Biochemist: The target is the UPF0235 protein MSMEG_3845 from Mycolicibacterium smegmatis: MSETVVVRVKPGSRKGPLVETADDGTLTIYVQERAVDGKANAAVTKLLAAHLGVPPSRVELASGATARLKRFRIS

The starting nanobody, numbered sequentially along its chain, is: DVQLVESGGGSVQAGGSLRLSCAASGKTVSRFGLGWFRQAPGKEREGVAAGSRSGSKTYYADSVKGRFTVSLDNAENTVYLQMNSLKPEDTALYYCAAIHGLGGGGLRAEDFSYWGQGTQVTVSS

Folding the sequences together gives this model.
């Protein structure tokens, strides 16, 4: 069974590119790409894959394409 | 990668108490929050309680607030569910489950990646 990772996204952030792990294990991913540019999701996917140590091809956005709380499937 | 084994189920009279345990193991187990779901015959599985590893987040179904307490022992990778003031409607198969990122997911079953086989709790009137 594939794993689901719930990620909080902070687009348009000067802190990015950055992945933080919250106290509760939730990942917060900062990217400089703005949500309105349509490129924030791709940037988040790349950072998540790198953080997990897996190829990007194993990381798929499962839900939350237009939301700040996104769910990724890791195959 | 994560294995979950429940124990502590059984039969009890209404008003009684039970404590469920779930031993978690696996290479990445420390990344996961742990929680409890239940399913009664003929009903959909519902979230009961969940807690983050730090203890900074806990979630409870409204039907169990004030009666059930979830707690985690990080050294033993074990989550507990203390169930007090049990009612016949608490009768169900109780599952332990693991979620990567509890603060975002709450008690949504779809977000939980790993599941135990369940332990039966039966509350007689």
């Amino acid at each position: 069974m594939s794993e689901t990772v719930v990620v909080r996204v902070k687009p348009g952030s000067r802190k990015g590119p950055l992945v933080e792990t919250a106290d509760d294990g939730t990942l917060t991913i900062y990217v400089q790409e703005r949500a309105v540019d349509g490129k924030a999701n791709a940037a988040v996917t790349k950072l998540l894959a790198a953080h997990l140590g897996v190829p990007p091809s194993r990381v798929e956005l499962a839900s939350g394409a237009t939301a700040r709380l996104k769910r990724f499937r890791i195959s | 990668d994560v294995q979950l084994v429940e124990s502590g189920g059984g039969s009890v009279q209404a008003g009684g108490s039970l404590r469920l345990s779930c031993a978690a193991s696996g290479k990445t187990v420390s990344r996961f929050g742990l929680g409890w779901f239940r399913q009664a015959p003929g009903k959909e599985r519902e979230g009961v309680a969940a807690g983050s590893r730090s203890g900074s987040k806990t979630y409870y179904a409204d039907s169990v607030k004030g009666r059930f307490t979830v707690s985690l022992d990080n050294a033993e990778n074990t989550v507990y569910l203390q169930m007090n003031s049990l009612k016949p409607e608490d009768t169900a198969l109780y599952y332990c489950a693991a979620i990567h990122g509890l603060g975002g997911g709450g008690l949504r079953a779809e977000d939980f990646s790993y599941w135990g086989q369940g332990t039966q709790v039966t509350v007689s009137s």

Structural biologist: Every structure and binding outcome here is computed rather than measured.

Biochemist: How does Leu102Phe/Ser113Ala stack up against the starting design?

Structural biologist: Behind it in predicted binding. In the binder's CDR3, Leu102 grazes target Asp24 and Thr26, while Ser113 packs against target Glu3 and hydrogen-bonds to the Thr4 backbone. Alanine lacks serine's hydroxyl and phenylalanine needs more room. Either could matter, but the variant has no reliable pose to inspect.

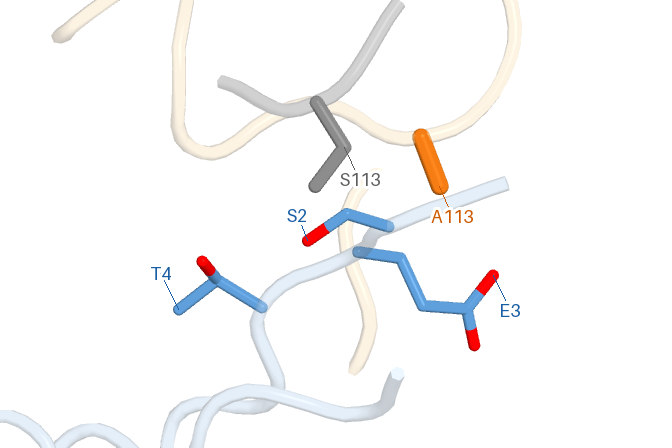
Ser113Ala near target Ser2, Glu3 and Thr4, with the old side chain gray, the new one orange and target residues blue. Only one of the repeated predictions is pictured each time, with dashes for its possible hydrogen bonds; the text counts only contacts that most of the models share.

Biochemist: Is Gly101Pro/Phe112Ile favourable or unfavourable?

Structural biologist: Strongly unfavourable, by prediction. CDR3's Gly101 lies lightly against target Val6, Gly25 and Thr26, while Phe112 has no lasting contact. Proline restricts the backbone and removes its amide hydrogen, which may disturb the loop, though the variant's placement is uncertain and Ile112 could contribute.

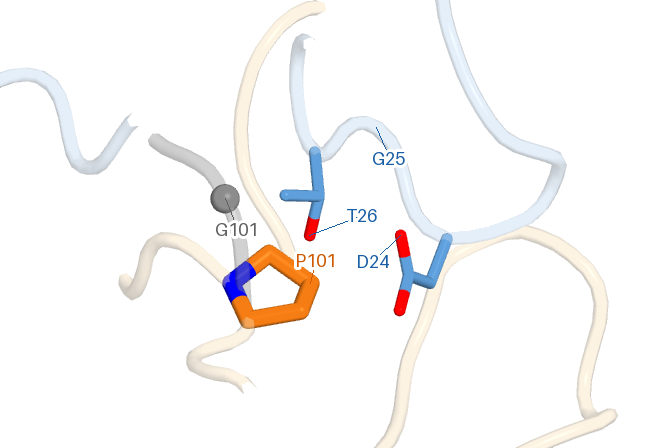
Gly101Pro laid onto the earlier pose, beside target Asp24, Gly25 and Thr26.

Biochemist: Suppose we swap in Gly101Val/Asp111Glu. Is that an upgrade?

Structural biologist: No, a large predicted downgrade, with no dependable pose. CDR3's Asp111 originally packs against target Val6 and Arg71 and forms a salt bridge with that arginine. Glutamate keeps the charge but reaches farther, and valine adds branching where glycine had no side chain. Either might spoil a close fit.

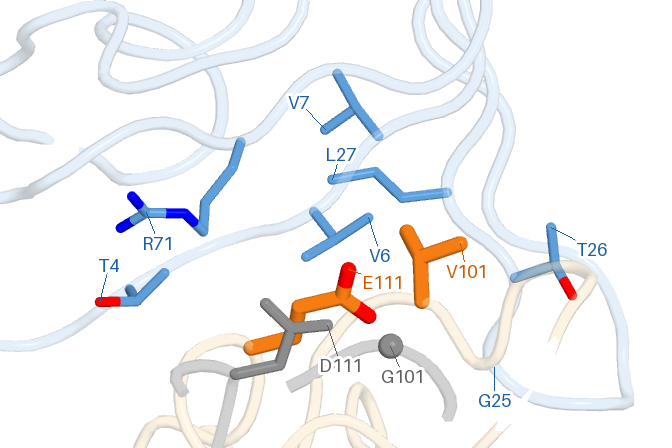
Gly101Val/Asp111Glu with target residues including Val6, Thr26 and Arg71.

Biochemist: Does Ser54Asn compromise binding?

Structural biologist: No, it is a predicted improvement. This CDR2 position trades serine's hydrogen bond to the target's Asp23 backbone for asparagine packing against Asp24. Elsewhere, binder Lys57 gains a salt bridge with Asp24, Gly101 forms a backbone hydrogen bond with target Leu27, and Leu102 packs against target Val6. The benefit may come from both loops settling differently. This becomes the best design so far.

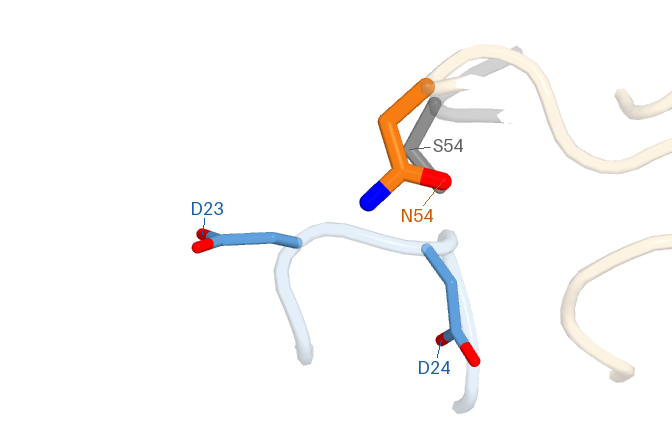
Ser54Asn beside target Asp23 and Asp24.

Biochemist: Is Gly104Ala a gain or a loss?

Structural biologist: Seemingly neither; predicted binding is about the same. CDR3's Gly104 brushes target Asp24, whereas alanine finds no steady partner, and binder Gly103 loses its backbone hydrogen bond to target Thr26. The methyl group seems tolerated, but we keep the Ser54Asn design.

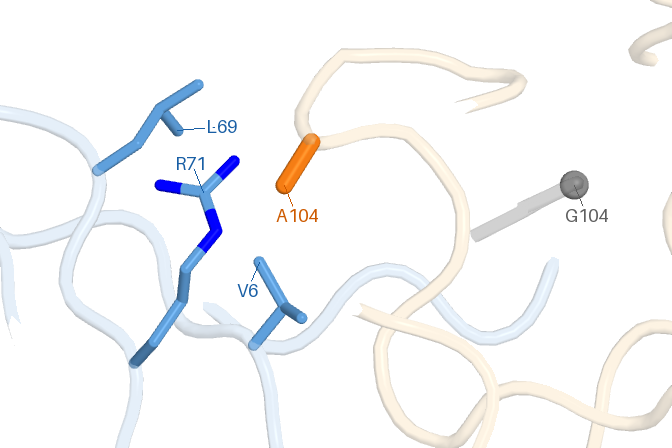
Gly104Ala with target Val6, Leu69 and Arg71, the old binder laid onto the new pose.

Biochemist: How does Phe32Tyr/Gly103Asn/Tyr114Ser compare with the best design so far?

Structural biologist: Far behind it in the predictions. CDR1's Phe32 and CDR3's Tyr114 both pack against target Glu3, and Gly103's backbone bonds to target Thr26. Serine removes one ring, tyrosine adds a hydroxyl to the other, and asparagine may constrain the loop. Without a trustworthy pose, I cannot separate these effects.

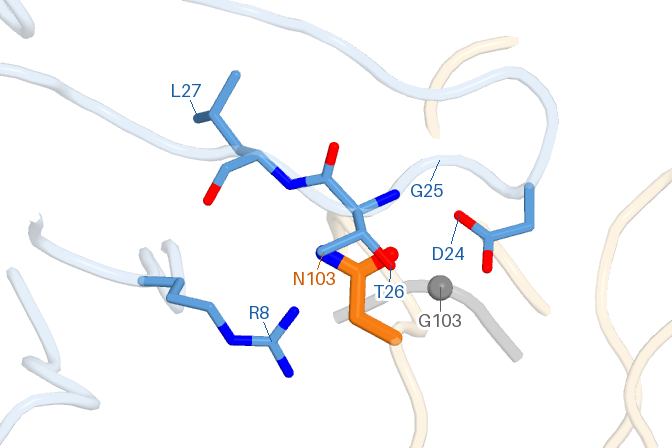
Gly103Asn laid onto the earlier pose, near target Arg8, Asp24 and Thr26.

Biochemist: Does Lys57His/Leu102Ile count as favourable or unfavourable?

Structural biologist: Unfavourable, as modelled, and the pose becomes uncertain. Histidine is shorter and mostly neutral, so it is a poor substitute in Lys57's salt bridge to target Asp24. Isoleucine stays hydrophobic but branches nearer the backbone, which could alter Leu102's fit against target Val6.

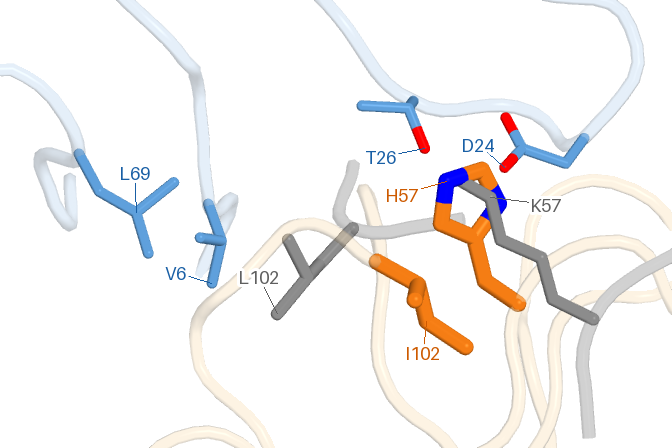
Lys57His/Leu102Ile with target Val6, Asp24, Thr26 and Leu69.

Biochemist: Would Phe32Lys/Phe112Tyr be an upgrade?

Structural biologist: No, a predicted downgrade. Binder Phe32 packs against target Glu3, while Phe112 has no consistent partner. Lysine gives up the ring for a charge that could attract Glu3, and tyrosine adds a hydroxyl, but no convincing pose emerges to explain the result.

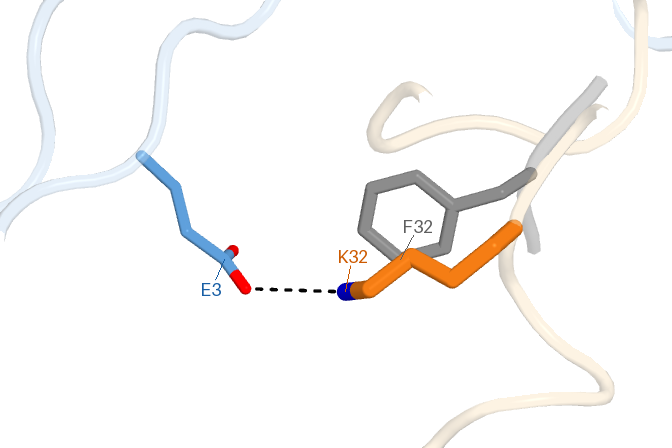
Phe32Lys beside target Glu3.

Biochemist: Does Phe32Ile/Tyr114Leu compromise binding?

Structural biologist: Yes, severely, according to the prediction. Both binder rings that rest against target Glu3 become smaller aliphatic groups, and the complex has no well-defined arrangement. Hydrophobicity alone seems insufficient at one or both positions.

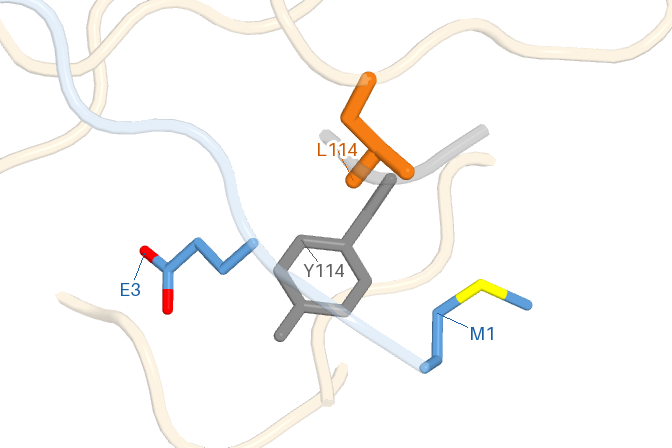
Tyr114Leu near target Met1 and Glu3.

Biochemist: Is Gly101Ser/Leu102Ile/Gly103Phe a gain or a loss?

Structural biologist: Seemingly a large loss in computed binding. The original CDR3 stretch holds target Leu27 and Thr26 through the backbones of its glycines, with Leu102 against Val6. Added side chains could crowd this close approach, though the variant cannot be placed reliably and no single change is isolated.

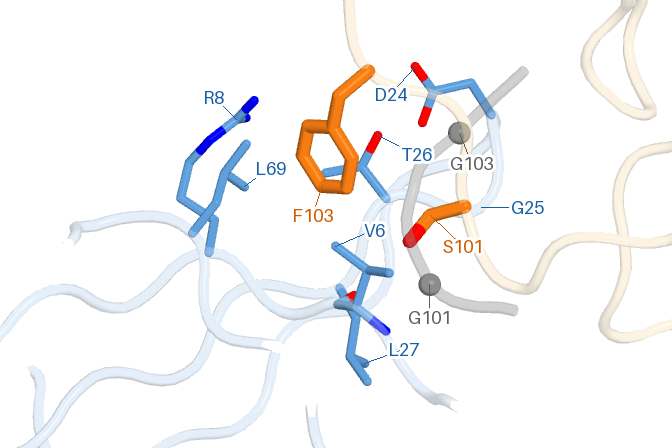
Gly101Ser and Gly103Phe laid onto the earlier pose, near target Val6, Thr26 and Leu27.

Biochemist: Where does Arg31Tyr/Ser56His/Leu102Tyr stand against the best design so far?

Structural biologist: Far behind it, by prediction, with its pose unresolved. CDR1's Arg31 only skims target Leu52, and CDR2's Ser56 skims Asp24. Leu102 has the firmer contact, with target Val6, so a bulky tyrosine there is a plausible cause, but all three positions acquire rings together.

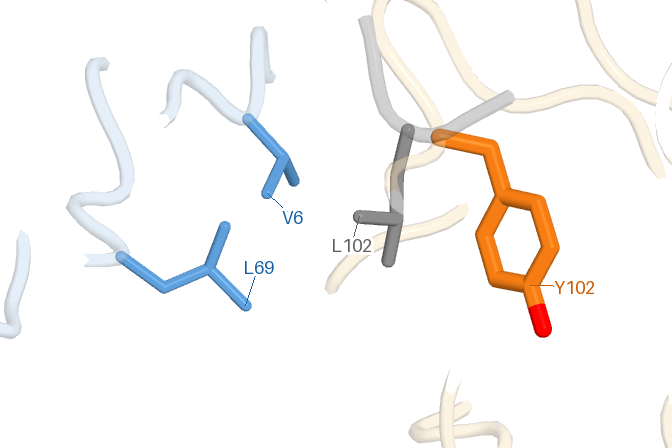
Leu102Tyr with target Val6 and Leu69.

Biochemist: Is Phe32Lys/Ile99Val favourable or unfavourable?

Structural biologist: Favourable in the prediction, and we carry both forward. Lys32 only grazes target Glu3, where phenylalanine packed, while binder His100 gains packing on Glu3. At CDR3's base, the smaller Val99 brushes target Val6, where isoleucine had no steady contact. Binder Asn54 loses its packing on target Asp24, and Lys57 its salt bridge, so neither seems essential. Lys32 also appeared in a weaker pair, so its companion change may matter.

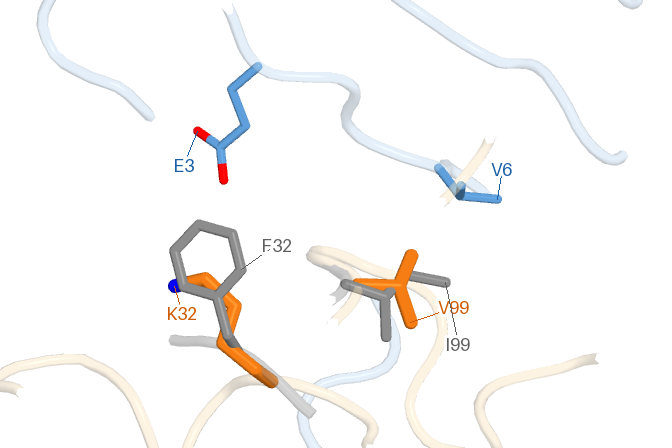
Phe32Lys/Ile99Val with target Glu3 and Val6.

Biochemist: Suppose we introduce Gly104Ala/Gly106Ser/Phe112Tyr. Is that an upgrade?

Structural biologist: Yes, a large predicted upgrade, and the new best design so far. The contacts do not explain it: binder position 104 still just brushes target Asp24 and Thr26, while 106 and 112 have no steady partners before or after. Replacing two glycines might stiffen CDR3 in a useful shape. However, Ala104 was neutral alone and Tyr112 belonged to a weaker pair, so the credit goes to the combination in this background.

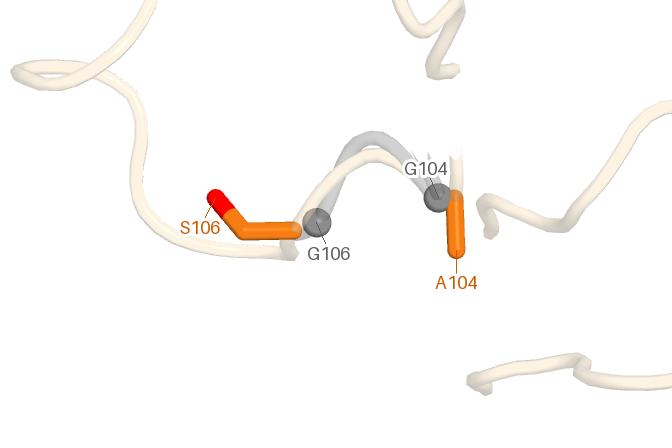
Gly104Ala and Gly106Ser, with no target residue close enough to be drawn.

Biochemist: Does Leu102Gln compromise binding?

Structural biologist: Yes, predicted binding falls sharply and no credible pose remains. Binder Leu102 packs against target Val6, and glutamine offers that hydrophobic side chain a polar amide. This single change isolates the position. Since variants carrying isoleucine, phenylalanine or tyrosine also fell behind, I infer that leucine's shape may matter alongside its hydrophobicity.

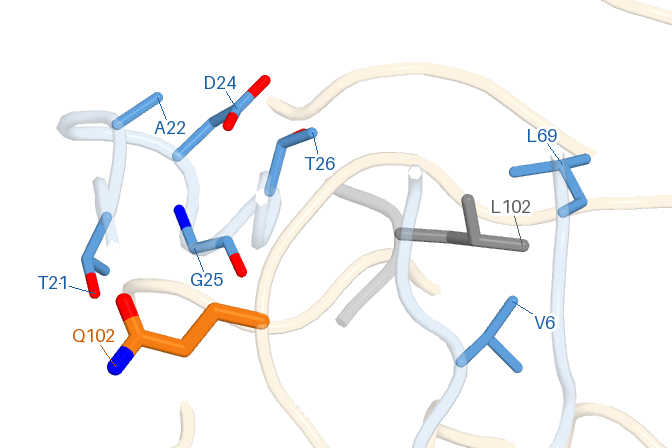
Leu102Gln laid onto the earlier pose, near target Val6, Thr26 and Leu69.

Biochemist: Would you call Tyr114Val a gain or a loss?

Structural biologist: Seemingly a large loss in modelled binding. Binder Tyr114 now both packs against and hydrogen-bonds to target Glu3; valine makes no lasting contact. Binder Ser113 also loses its packing there, and a new salt bridge from Lys32 to Glu3 does not compensate. Tyrosine's reach, ring and hydroxyl appear to suit this site, consistent with the serine and leucine variants.

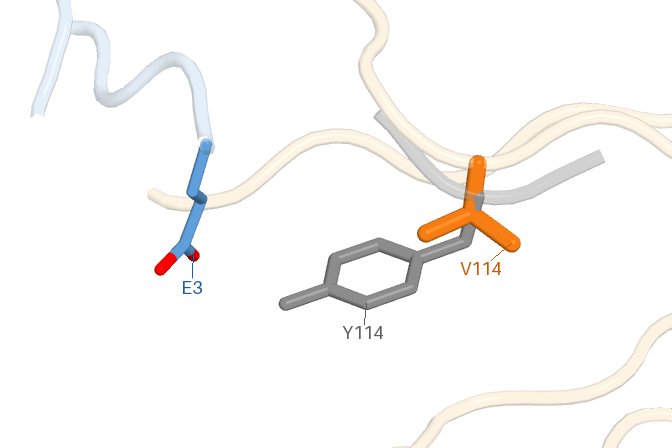
Tyr114Val beside target Glu3.

Biochemist: How does Arg108Tyr/Asp111Arg stack up against the best design so far?

Structural biologist: Far behind it in predicted binding, without a settled pose. CDR3's Arg108 packs against target Arg71 despite their like charges, and Asp111 forms a salt bridge to Arg71. Tyrosine removes one repulsion, but arginine at 111 replaces that bridge with another, which probably outweighs any relief.

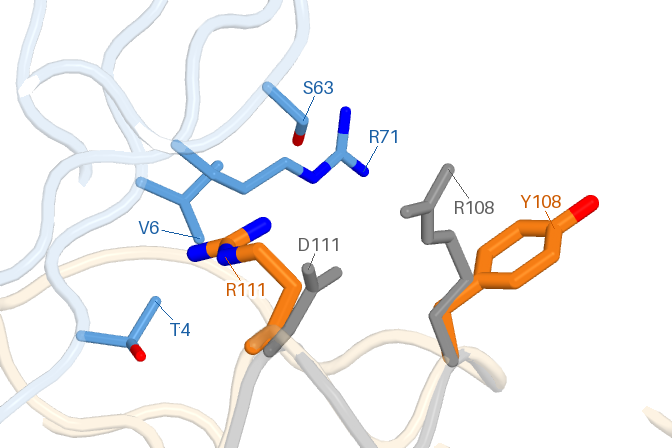
Arg108Tyr/Asp111Arg laid onto the earlier pose, near target Val6 and Arg71.

Biochemist: Is Gly101Phe/Asp111Asn/Tyr114Asn favourable or unfavourable?

Structural biologist: Strongly unfavourable, as computed. Phenylalanine could crowd Gly101's backbone bond to target Leu27, Asn111 lacks the charge for target Arg71, and Asn114 lacks the ring that rests on target Glu3. With the docking uncertain, their shares of the loss are unknown.

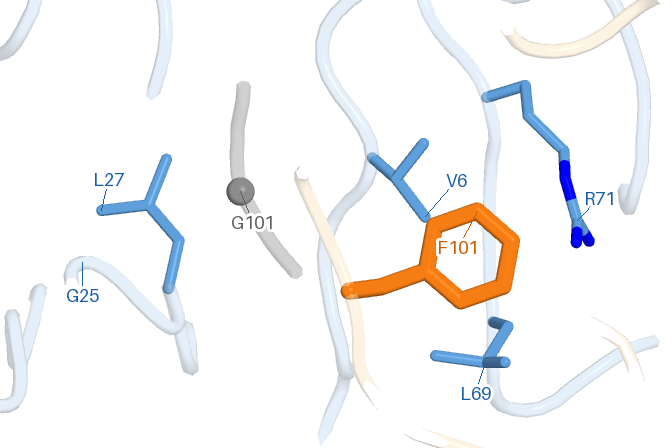
Gly101Phe laid onto the earlier pose, near target Val6, Gly25 and Leu27.

Biochemist: Which design comes out best overall?

Structural biologist: The one carrying Phe32Lys/Ser54Asn/Ile99Val/Gly104Ala/Gly106Ser/Phe112Tyr, which has a confidently modelled interface and far better predicted binding than the start: DVQLVESGGGSVQAGGSLRLSCAASGKTVSRKGLGWFRQAPGKEREGVAAGSRNGSKTYYADSVKGRFTVSLDNAENTVYLQMNSLKPEDTALYYCAAVHGLGAGSLRAEDYSYWGQGTQVTVSS

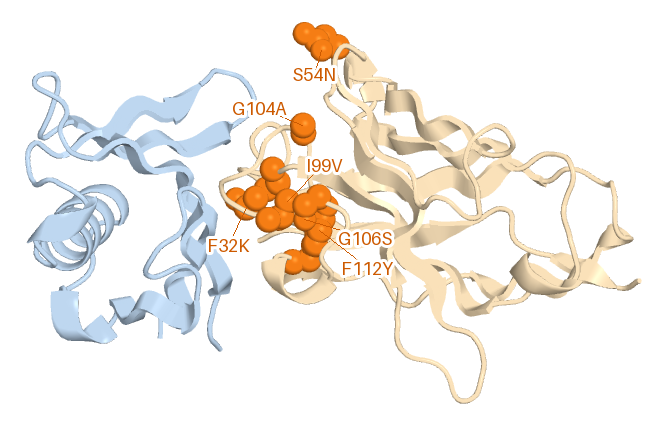
The whole final complex, target pale blue and binder pale orange, with side chains that differ from the start as orange spheres.

Biochemist: What does this target want from a binder?

Structural biologist: The predictions favor a CDR3 lying closely along the target's strands. Binder His100, Gly101 and Gly103 use their backbones to hydrogen-bond with target Val6, Leu27 and Thr26, respectively. His100 also bonds to Glu3 and packs against Glu3 and Val5.

Among side chains, the clearest preferences, each supported by a single change, are leucine at binder position 102 against target Val6 and tyrosine at 114 against target Glu3. A short acidic residue at 111 appears to suit target Arg71, and a small hydroxyl-bearing residue at 113 suits Glu3 and the Thr4 backbone, though that evidence comes from combined changes.

The predictions argue against a polar or reshaped side chain at 102, a smaller one at 114, replacing Asp111, or adding bulk at 101 and 103. They tolerate some like-charge neighbours, since binder Arg108 remains near target Arg71 and Lys57 ends up near target Arg8. The gains come from keeping the main contact residues while adjusting positions around them, whose value can depend on what else changes.